Designing a minibinder for a bacterial cyclic nucleotide-binding protein

Our target was a cyclic nucleotide-binding protein from bacteria, possibly a single domain of it.

Target sequence: MALDDDIALLARVPLFASLGGEPVRLLAFSAETRFLRAGDVLFKEGQAADCGYVIGEGRISLTNDGGLTDHLAGPGSLIGEMALIIETLRPATATARDPVTVLRIPRALFRRVLTEFPDAAQRVHEDFREKMRATTADLLRVGRLFERG

Starting binder, a 92-residue helical miniprotein: MEREKRLSKSIREFIKELREALEEDDINYEAVIESIERFIKKLRREIREEKDEELRRLARLFLRLAEELLDLYKFEAKEPEFALKGMRRKRR

Backbone model:
Amino acid sequence: MALDDDIALLARVPLFASLGGEPVRLLAFSAETRFLRAGDVLFKEGQAADCGYVIGEGRISLTNDGGLTDHLAGPGSLIGEMALIIETLRPATATARDPVTVLRIPRALFRRVLTEFPDAAQRVHEDFREKMRATTADLLRVGRLFERG
Amino acid sequence: MEREKRLSKSIREFIKELREALEEDDINYEAVIESIERFIKKLRREIREEKDEELRRLARLFLRLAEELLDLYKFEAKEPEFALKGMRRKRR
Repeated sequence: MALDDDIALLARVPLFASLGGEPVRLLAFSAETRFLRAGDVLFKEGQAADCGYVIGEGRISLTNDGGLTDHLAGPGSLIGEMALIIETLRPATATARDPVTVLRIPRALFRRVLTEFPDAAQRVHEDFREKMRATTADLLRVGRLFERG
Repeated sequence: MEREKRLSKSIREFIKELREALEEDDINYEAVIESIERFIKKLRREIREEKDEELRRLARLFLRLAEELLDLYKFEAKEPEFALKGMRRKRR
């Protein structure tokens, strides 16, 4: 019952959808549910990141110190995607804007899933290679703005 | 005034360096990662010193993209199995 809801939630996340049904079921079974009240801070910019979070209910605001951007993430959003695959720092502070439920997915859990499901791991690697190509293209495109002067 | 040109010059030089590294058949991911890391450190300092708000804003966008790219290259260097799908990479 609760597990089925978690499976459906994770399947809405594109990264996890790439894994397939059995990997998603393992993630859902092993993930930890957490609850936040409005105003609670989930994590702060600059903190070491060892997990990702998927929002089940509510909204989380993502802000950073250089921040002209106040991104508001809602149900089905994955926060901390890169933290699932590499050691990294939180690029923004995450603050609950209303009552929030999240599923916490540790990097160790995600890596175990990739180890147990090699075909899913291959699809995830290709997804990240596509992101790398797209980010490179965006960077070069933004960089042209500096060539004019 | 010279700071404005310096920021643009730094970004242009990085773009040239990155393009050259990525055009090689056998990409040295460690070298790319180090180049991006050095650039990020340099760009952060130059952004702090930049007085033109619009140029700062654009440079922060570029910085964010460079930081995302750094993480993606770190993943690729650690998990080289993507090479099984690469057209220009050695395959086993």

The site ran along the target's C-terminal helices, from Arg111 to Glu147, and took in a neighbouring patch around Met82, Ile85, Ile86 and Thr88. The binder faced it with its first and third helices. All structures and outcomes here came from prediction, and real binding may differ.

Each step made swaps in the baseline, the best design so far. Swapped residues are always the binder's, and the residues they touch are the target's.

Step 1. We changed alanine 59 to leucine, aspartate 71 to asparagine and tyrosine 73 to leucine. In the third helix, Ala59 had touched Phe146, Tyr73 had touched Met132, and Asp71 had hydrogen-bonded to Thr88. The prediction was for weakened binding. Each position kept its packing partners, but the hydrogen bond disappeared, perhaps because an amide is a poorer acceptor than a carboxylate.

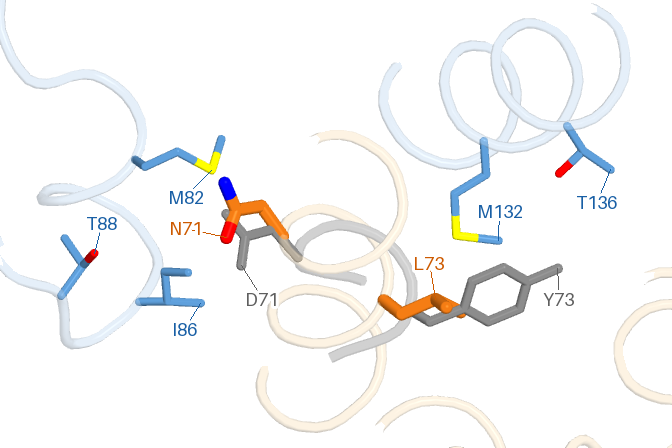
Aspartate 71 to asparagine and tyrosine 73 to leucine near the target's Met82, Thr88 and Met132, with old side chains gray, new ones orange and target residues blue. Throughout, dashed lines are the polar contacts of just the one model drawn; a bond that most other predictions lack is treated as absent in the text.

Step 2. We changed isoleucine 11 to valine, leucine 55 to phenylalanine and leucine 72 to alanine. Ile11 and Leu55 had flanked Phe146, while Leu72 lay among Met82, Phe128, Lys131 and Met132. This variant was expected to bind less strongly than the baseline. Ala72 reached only Met132, the binder shifted, and Asp71 lost its bond to Thr88. Either the smaller residue at 72 or the bulkier one at 55 could have prompted the shift.

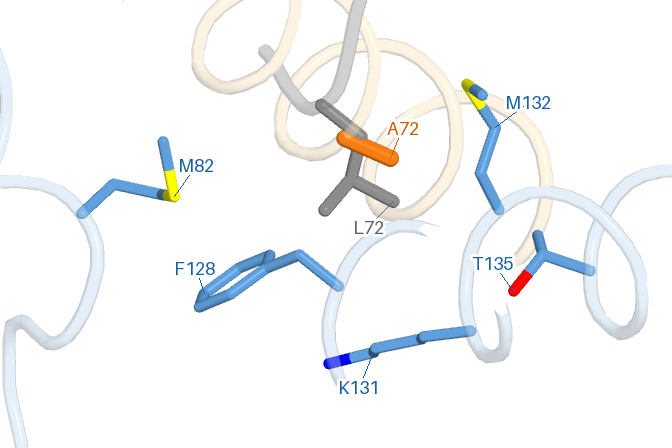
Leucine 72 to alanine, beside the target's Met82, Phe128, Lys131 and Met132.

Step 3. We changed leucine 65 to methionine, glutamate 76 to leucine and lysine 85 to arginine. Leu65 had rested against Asp138, Leu139 and Val142, Glu76 had met Arg129, and Lys85 had grazed Gln122. Judged against the baseline, the modelled hold was neither firmer nor looser. Met65 kept the same partners, as suits a similar hydrophobic residue, and Leu76 added Phe128 and Met132 without evident net benefit.

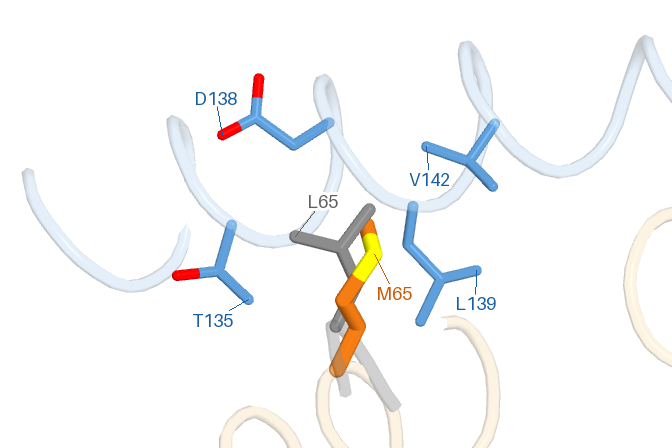
Leucine 65 to methionine, beside the target's Asp138, Leu139 and Val142.

Step 4. We changed arginine 60 to threonine, leucine 69 to glutamine and glutamate 79 to threonine. Leu69 had leaned on Thr135 and Thr136, while Arg60 only brushed Gly66 and Glu79 brushed His125. Predicted binding went down. Gln69 hydrogen-bonded to Thr136 and touched Leu139, and Thr79 fell out of contact. One new bond may not have repaid the cost of burying a polar group.

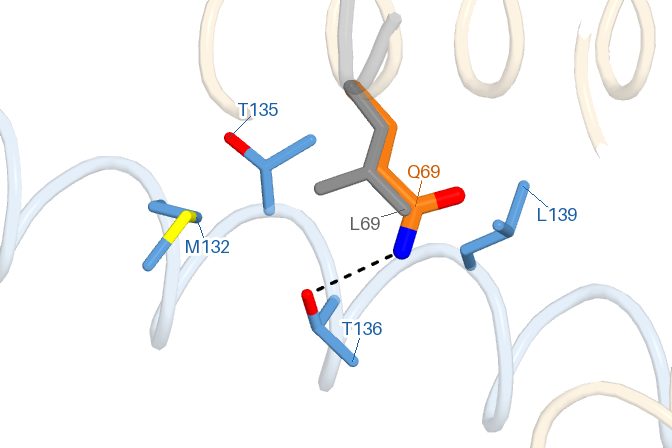
Leucine 69 to glutamine, beside the target's Thr135, Thr136 and Leu139.

Step 5. Here we examined isoleucine 11 to asparagine, glutamate 79 to lysine and glutamate 81 to aspartate. Ile11, in the first helix, had touched Phe146, and both glutamates had skimmed His125. Computed binding was greatly diminished. Asn11 still met Phe146, but an amide is a poor partner for that greasy ring. Lys79 settled against His125, bringing positive charge to an arginine-flanked region, which may also have hurt.

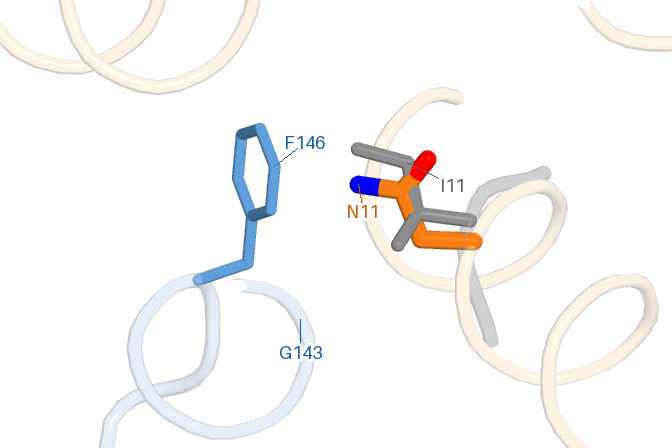
Isoleucine 11 to asparagine, beside the target's Gly143 and Phe146.

Step 6. We changed isoleucine 11 to valine, arginine 48 to lysine and leucine 72 to phenylalanine. Ile11 had touched Phe146, Arg48 had no lasting partner, and Leu72 had sat between Met82 and Met132. Predicted binding was judged worse than the baseline's. Val11 and Phe72 kept their partners, while nearby Leu69 lost Thr136 and Phe75 lost Ile86. The larger ring may have nudged its neighbours, though the contacts gave no clear explanation.

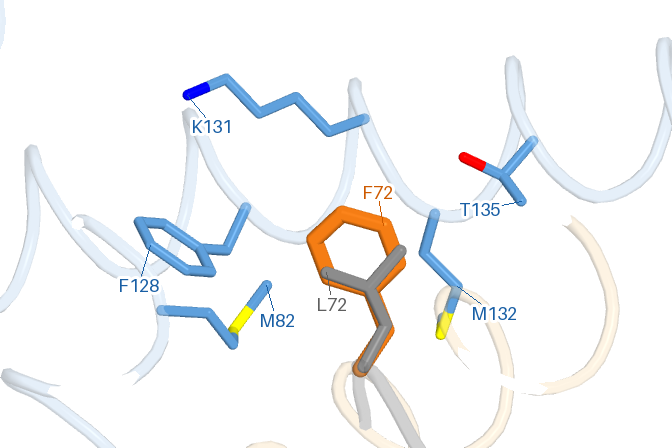
Leucine 72 to phenylalanine, beside the target's Met82, Phe128, Lys131 and Met132.

Step 7. We changed leucine 22 to asparagine, alanine 59 to methionine and alanine 83 to methionine. Ala59 had touched Phe146, while Leu22 and Ala83 only just reached Thr136 and Arg129, respectively. The predicted binding was essentially unchanged. Asn22 lost contact, Met59 stayed on Phe146 and Met83 found Leu114. Small gains and losses around the rim probably cancelled.

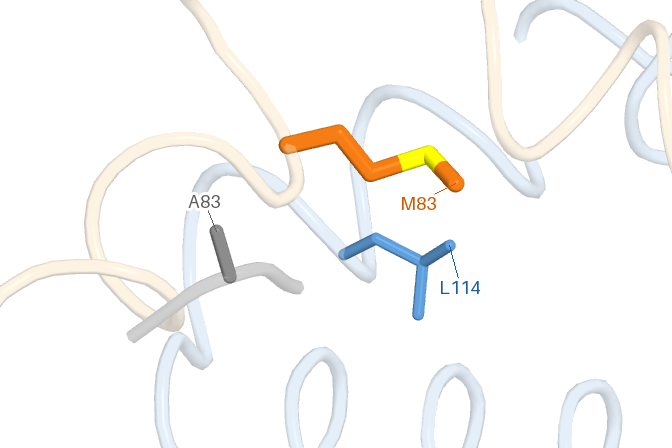
Alanine 83 to methionine near the target's Leu114, with the old binder laid onto the new pose.

Step 8. We changed phenylalanine 82 to methionine, leucine 84 to glycine and lysine 85 to proline. Late in the third helix, these had only grazed His125 or Gln122. The variant was expected to bind about as strongly as the baseline. The new methionine made glancing contacts, and the others made no stable ones. Glycine and proline usually disrupt helices, so this tail probably contributed little.

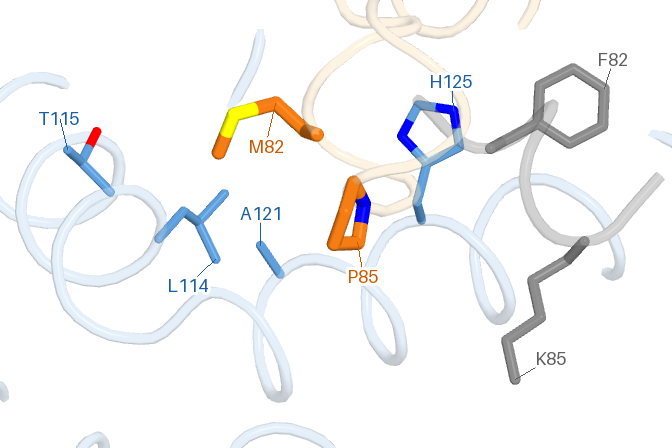
Phenylalanine 82 to methionine and lysine 85 to proline near the target's Leu114, Ala121 and His125, with the old binder laid onto the new pose.

Step 9. We changed leucine 18 to glutamate, arginine 57 to glutamine and glutamate 76 to tryptophan. Leu18 had brushed Leu139, Arg57 had brushed Leu68, and Glu76 had met Arg129. Against the baseline, the modelled hold was looser. Trp76 spread over His125, Arg129 and Met132, but Asp71 lost Thr88 and Leu72 lost Met82. The big ring may have levered the helix away, and Glu18 put a charge near hydrophobic packing.

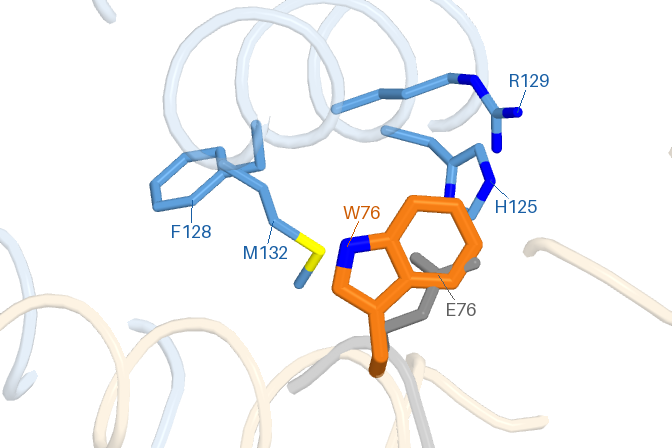
Glutamate 76 to tryptophan, beside the target's His125, Arg129 and Met132.

Step 10. We changed leucine 58 to threonine, phenylalanine 75 to glutamine and glutamate 76 to tryptophan. Leu58 had touched Phe146, Glu76 had met Arg129, and Phe75 had nestled among Ile85, Ile86, His125 and Phe128. Predicted binding fell steeply. The complex could not be modelled reliably, so there were no contacts to read. Polar residues in both hydrophobic patches plausibly undermined the interface at each end.

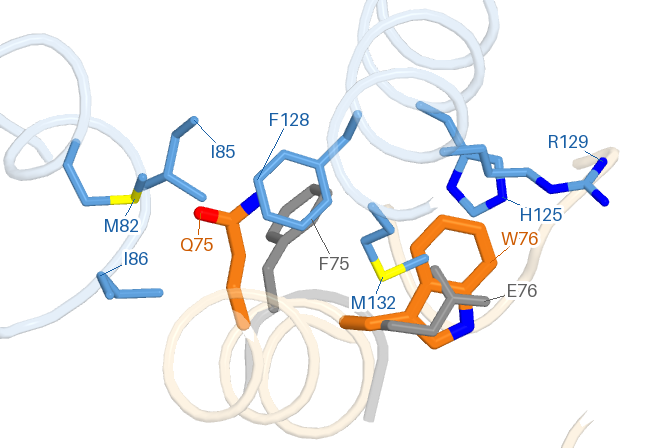
Phenylalanine 75 to glutamine and glutamate 76 to tryptophan, with the target's Ile85, Ile86, His125, Phe128 and Arg129.

Step 11. Here we examined isoleucine 11 to valine, glutamate 68 to arginine and proline 80 to serine. Ile11 had touched Phe146, Glu68 had touched Thr135, and Pro80 had no regular partner. Computed binding was enhanced, and this became the baseline. Val11 and Arg68 kept their partners, while Leu58 gained Val142 and Phe62 gained Phe146. Those gains had also appeared in step 6, so they did not explain the result. Removing a negative charge near the target's Glu81, or a proline from the helix, may have helped.

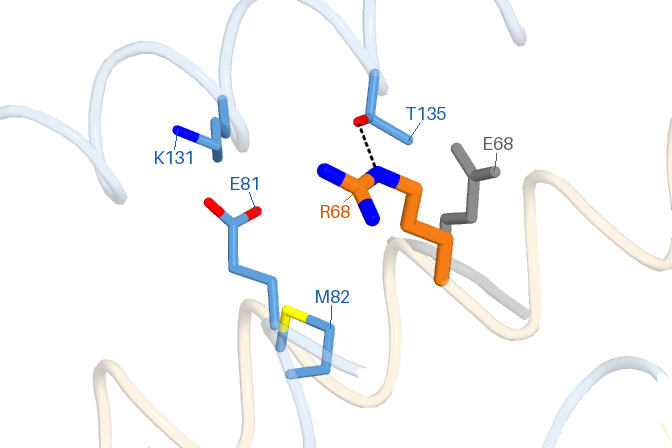
Glutamate 68 to arginine, beside the target's Glu81, Met82, Lys131 and Thr135.

Step 12. We changed phenylalanine 14 to leucine, leucine 58 to isoleucine and aspartate 71 to leucine. Phe14 had touched Leu139, Leu58 had covered Val142, Leu145 and Phe146, and Asp71 had bonded to Thr88. Predicted binding was judged far worse than the baseline's. Leu14 fell short of the target, Ile58 lost Val142, and Leu71 could not hydrogen-bond. All three swaps stayed or became hydrophobic, suggesting that shape and polar pairing mattered too.

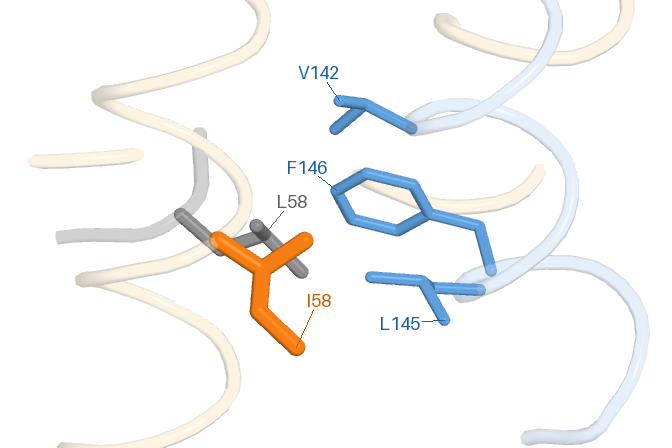
Leucine 58 to isoleucine, beside the target's Val142, Leu145 and Phe146.

Step 13. We changed arginine 68 to tyrosine, phenylalanine 75 to valine and glutamate 79 to methionine. Arg68 had touched Thr135, Phe75 had met Ile85, His125 and Phe128, and Glu79 had lain against His125. The prediction was for improved binding, and these swaps joined the baseline. Tyr68 added Met82, Val75 sat among Ile85, Ile86 and Phe128, and Met79 reached Ile85, Leu114, Ala121, Val124 and His125. The smaller valine may have made room for methionine to enter this hydrophobic pocket, though no swap was tested alone.

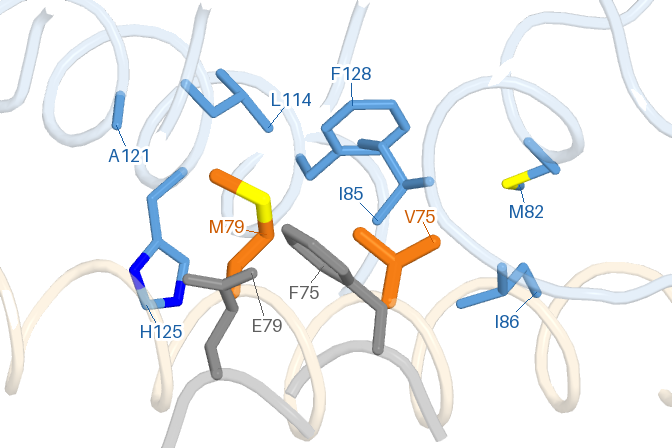
Phenylalanine 75 to valine and glutamate 79 to methionine, among the target's Ile85, Ile86, Leu114, Ala121, His125 and Phe128.

Step 14. We changed phenylalanine 62 to isoleucine, tyrosine 68 to glutamine and leucine 69 to phenylalanine. Phe62 had spanned Leu139, Val142, Gly143 and Phe146, Tyr68 had met Met82 and Thr135, and Leu69 had rested on Thr135 and Thr136. This variant was expected to bind less strongly than the baseline. Ile62 lost Gly143, Gln68 gave up Met82 while hydrogen-bonding to Thr135, and Phe69 hardly engaged. Poorer packing probably outweighed the new bond.

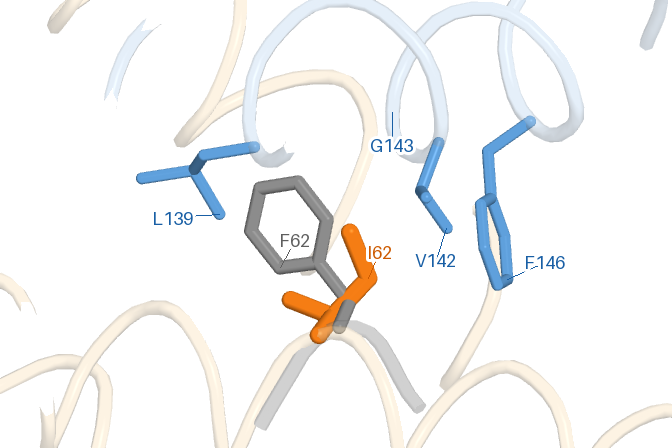
Phenylalanine 62 to isoleucine, beside the target's Leu139, Val142, Gly143 and Phe146.

Step 15. We changed leucine 72 to alanine, phenylalanine 82 to methionine and lysine 90 to isoleucine. Leu72 had lain among Met82, Phe128, Lys131, Met132 and Thr135, Phe82 had touched Arg111 and Leu114, and Lys90 had no steady partner. The modelled hold was neither firmer nor looser. Ala72 kept only Met132, but Val75 picked up the target's Met82 and Met79 picked up Phe128. These neighbours, absent in step 2, may have compensated.

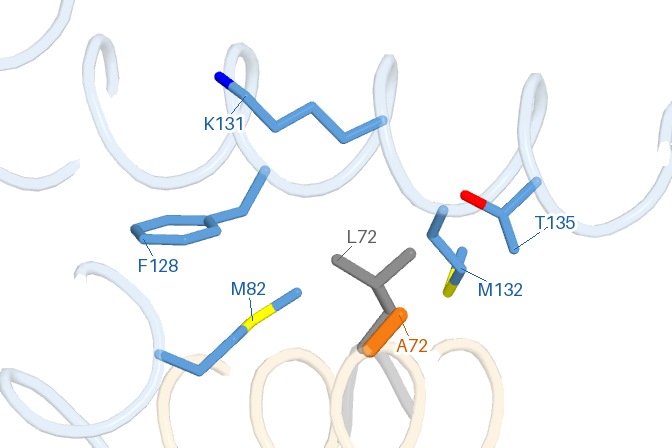
Leucine 72 to alanine, with the target's Met82, Phe128, Met132 and Thr135.

Step 16. We changed arginine 19 to glutamate, leucine 72 to phenylalanine and serine 80 to proline. Arg19 had sat near the like-charged Arg144, Leu72 between Met82 and Met132, and Ser80 lightly against His125 and Arg129. Predicted binding stayed put. Glu19 shed the repulsion and touched Leu140, Phe72 kept leucine's partners, and Pro80 met His125. Unless the effects cancelled, this baseline tolerated a ring at 72, and serine 80 was not essential.

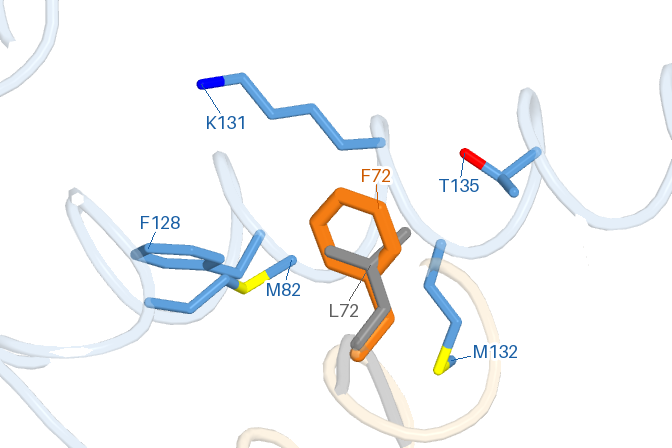
Leucine 72 to phenylalanine, with the target's Met82, Phe128, Met132 and Thr135.

Step 17. Here we examined serine 8 to methionine, phenylalanine 62 to asparagine and lysine 90 to arginine. Ser8 had touched Phe146, Phe62 had stretched from Leu139 to Phe146, and Lys90 had no steady partner. Computed binding was diminished. Met8 stayed on Phe146, but Asn62 kept only Leu139. As in step 14, losing the broad ring over Gly143 was the likely cost.

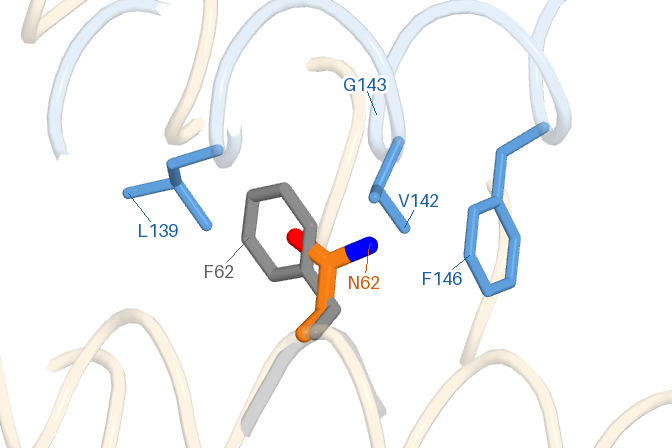
Phenylalanine 62 to asparagine, beside the target's Leu139, Val142, Gly143 and Phe146.

The best design was the one from step 13, carrying Val11, Tyr68, Val75, Met79 and Ser80. It was predicted to bind far better than the start, with a confidently modelled interface.

Final sequence: MEREKRLSKSVREFIKELREALEEDDINYEAVIESIERFIKKLRREIREEKDEELRRLARLFLRLAEYLLDLYKVEAKMSEFALKGMRRKRR

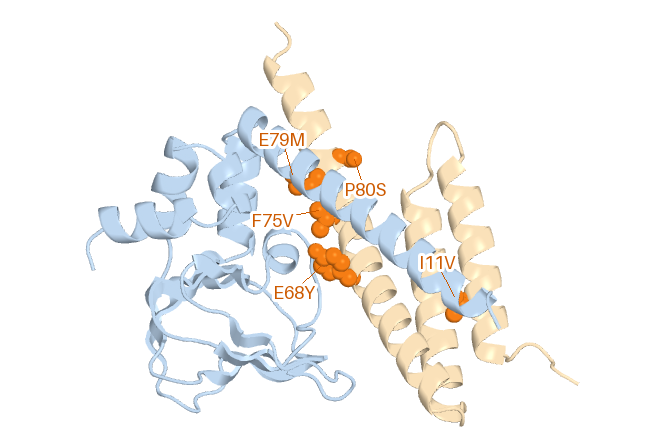
The whole final complex, with the target pale blue, the binder pale orange and side chains that differ from the start as orange spheres.

So what did this target want? Swaps came in groups, so these are inferences, but the predictions favored two hydrophobic patches joined by a well-seated helix. Around the target's Leu139, Val142 and Phe146, they favored a binder with phenylalanine at 62, leucine at 58, valine or isoleucine at 11, and leucine or methionine at 65. In the pocket formed by the target's Ile85, Leu114, Ala121 and Phe128, they favored valine at 75 paired with methionine at 79. Between the patches, they favored tyrosine at 68, leucine at 69 and aspartate at 71, bonded to the target's Thr88. Binder position 72 accepted small or large hydrophobic residues in the later baseline, and the tail was forgiving.

The things to avoid, by these predictions, were polar side chains at binder positions 11, 58, 62, 69 and 75, tryptophan at 76, and loss of the hydrogen bond from Asp71.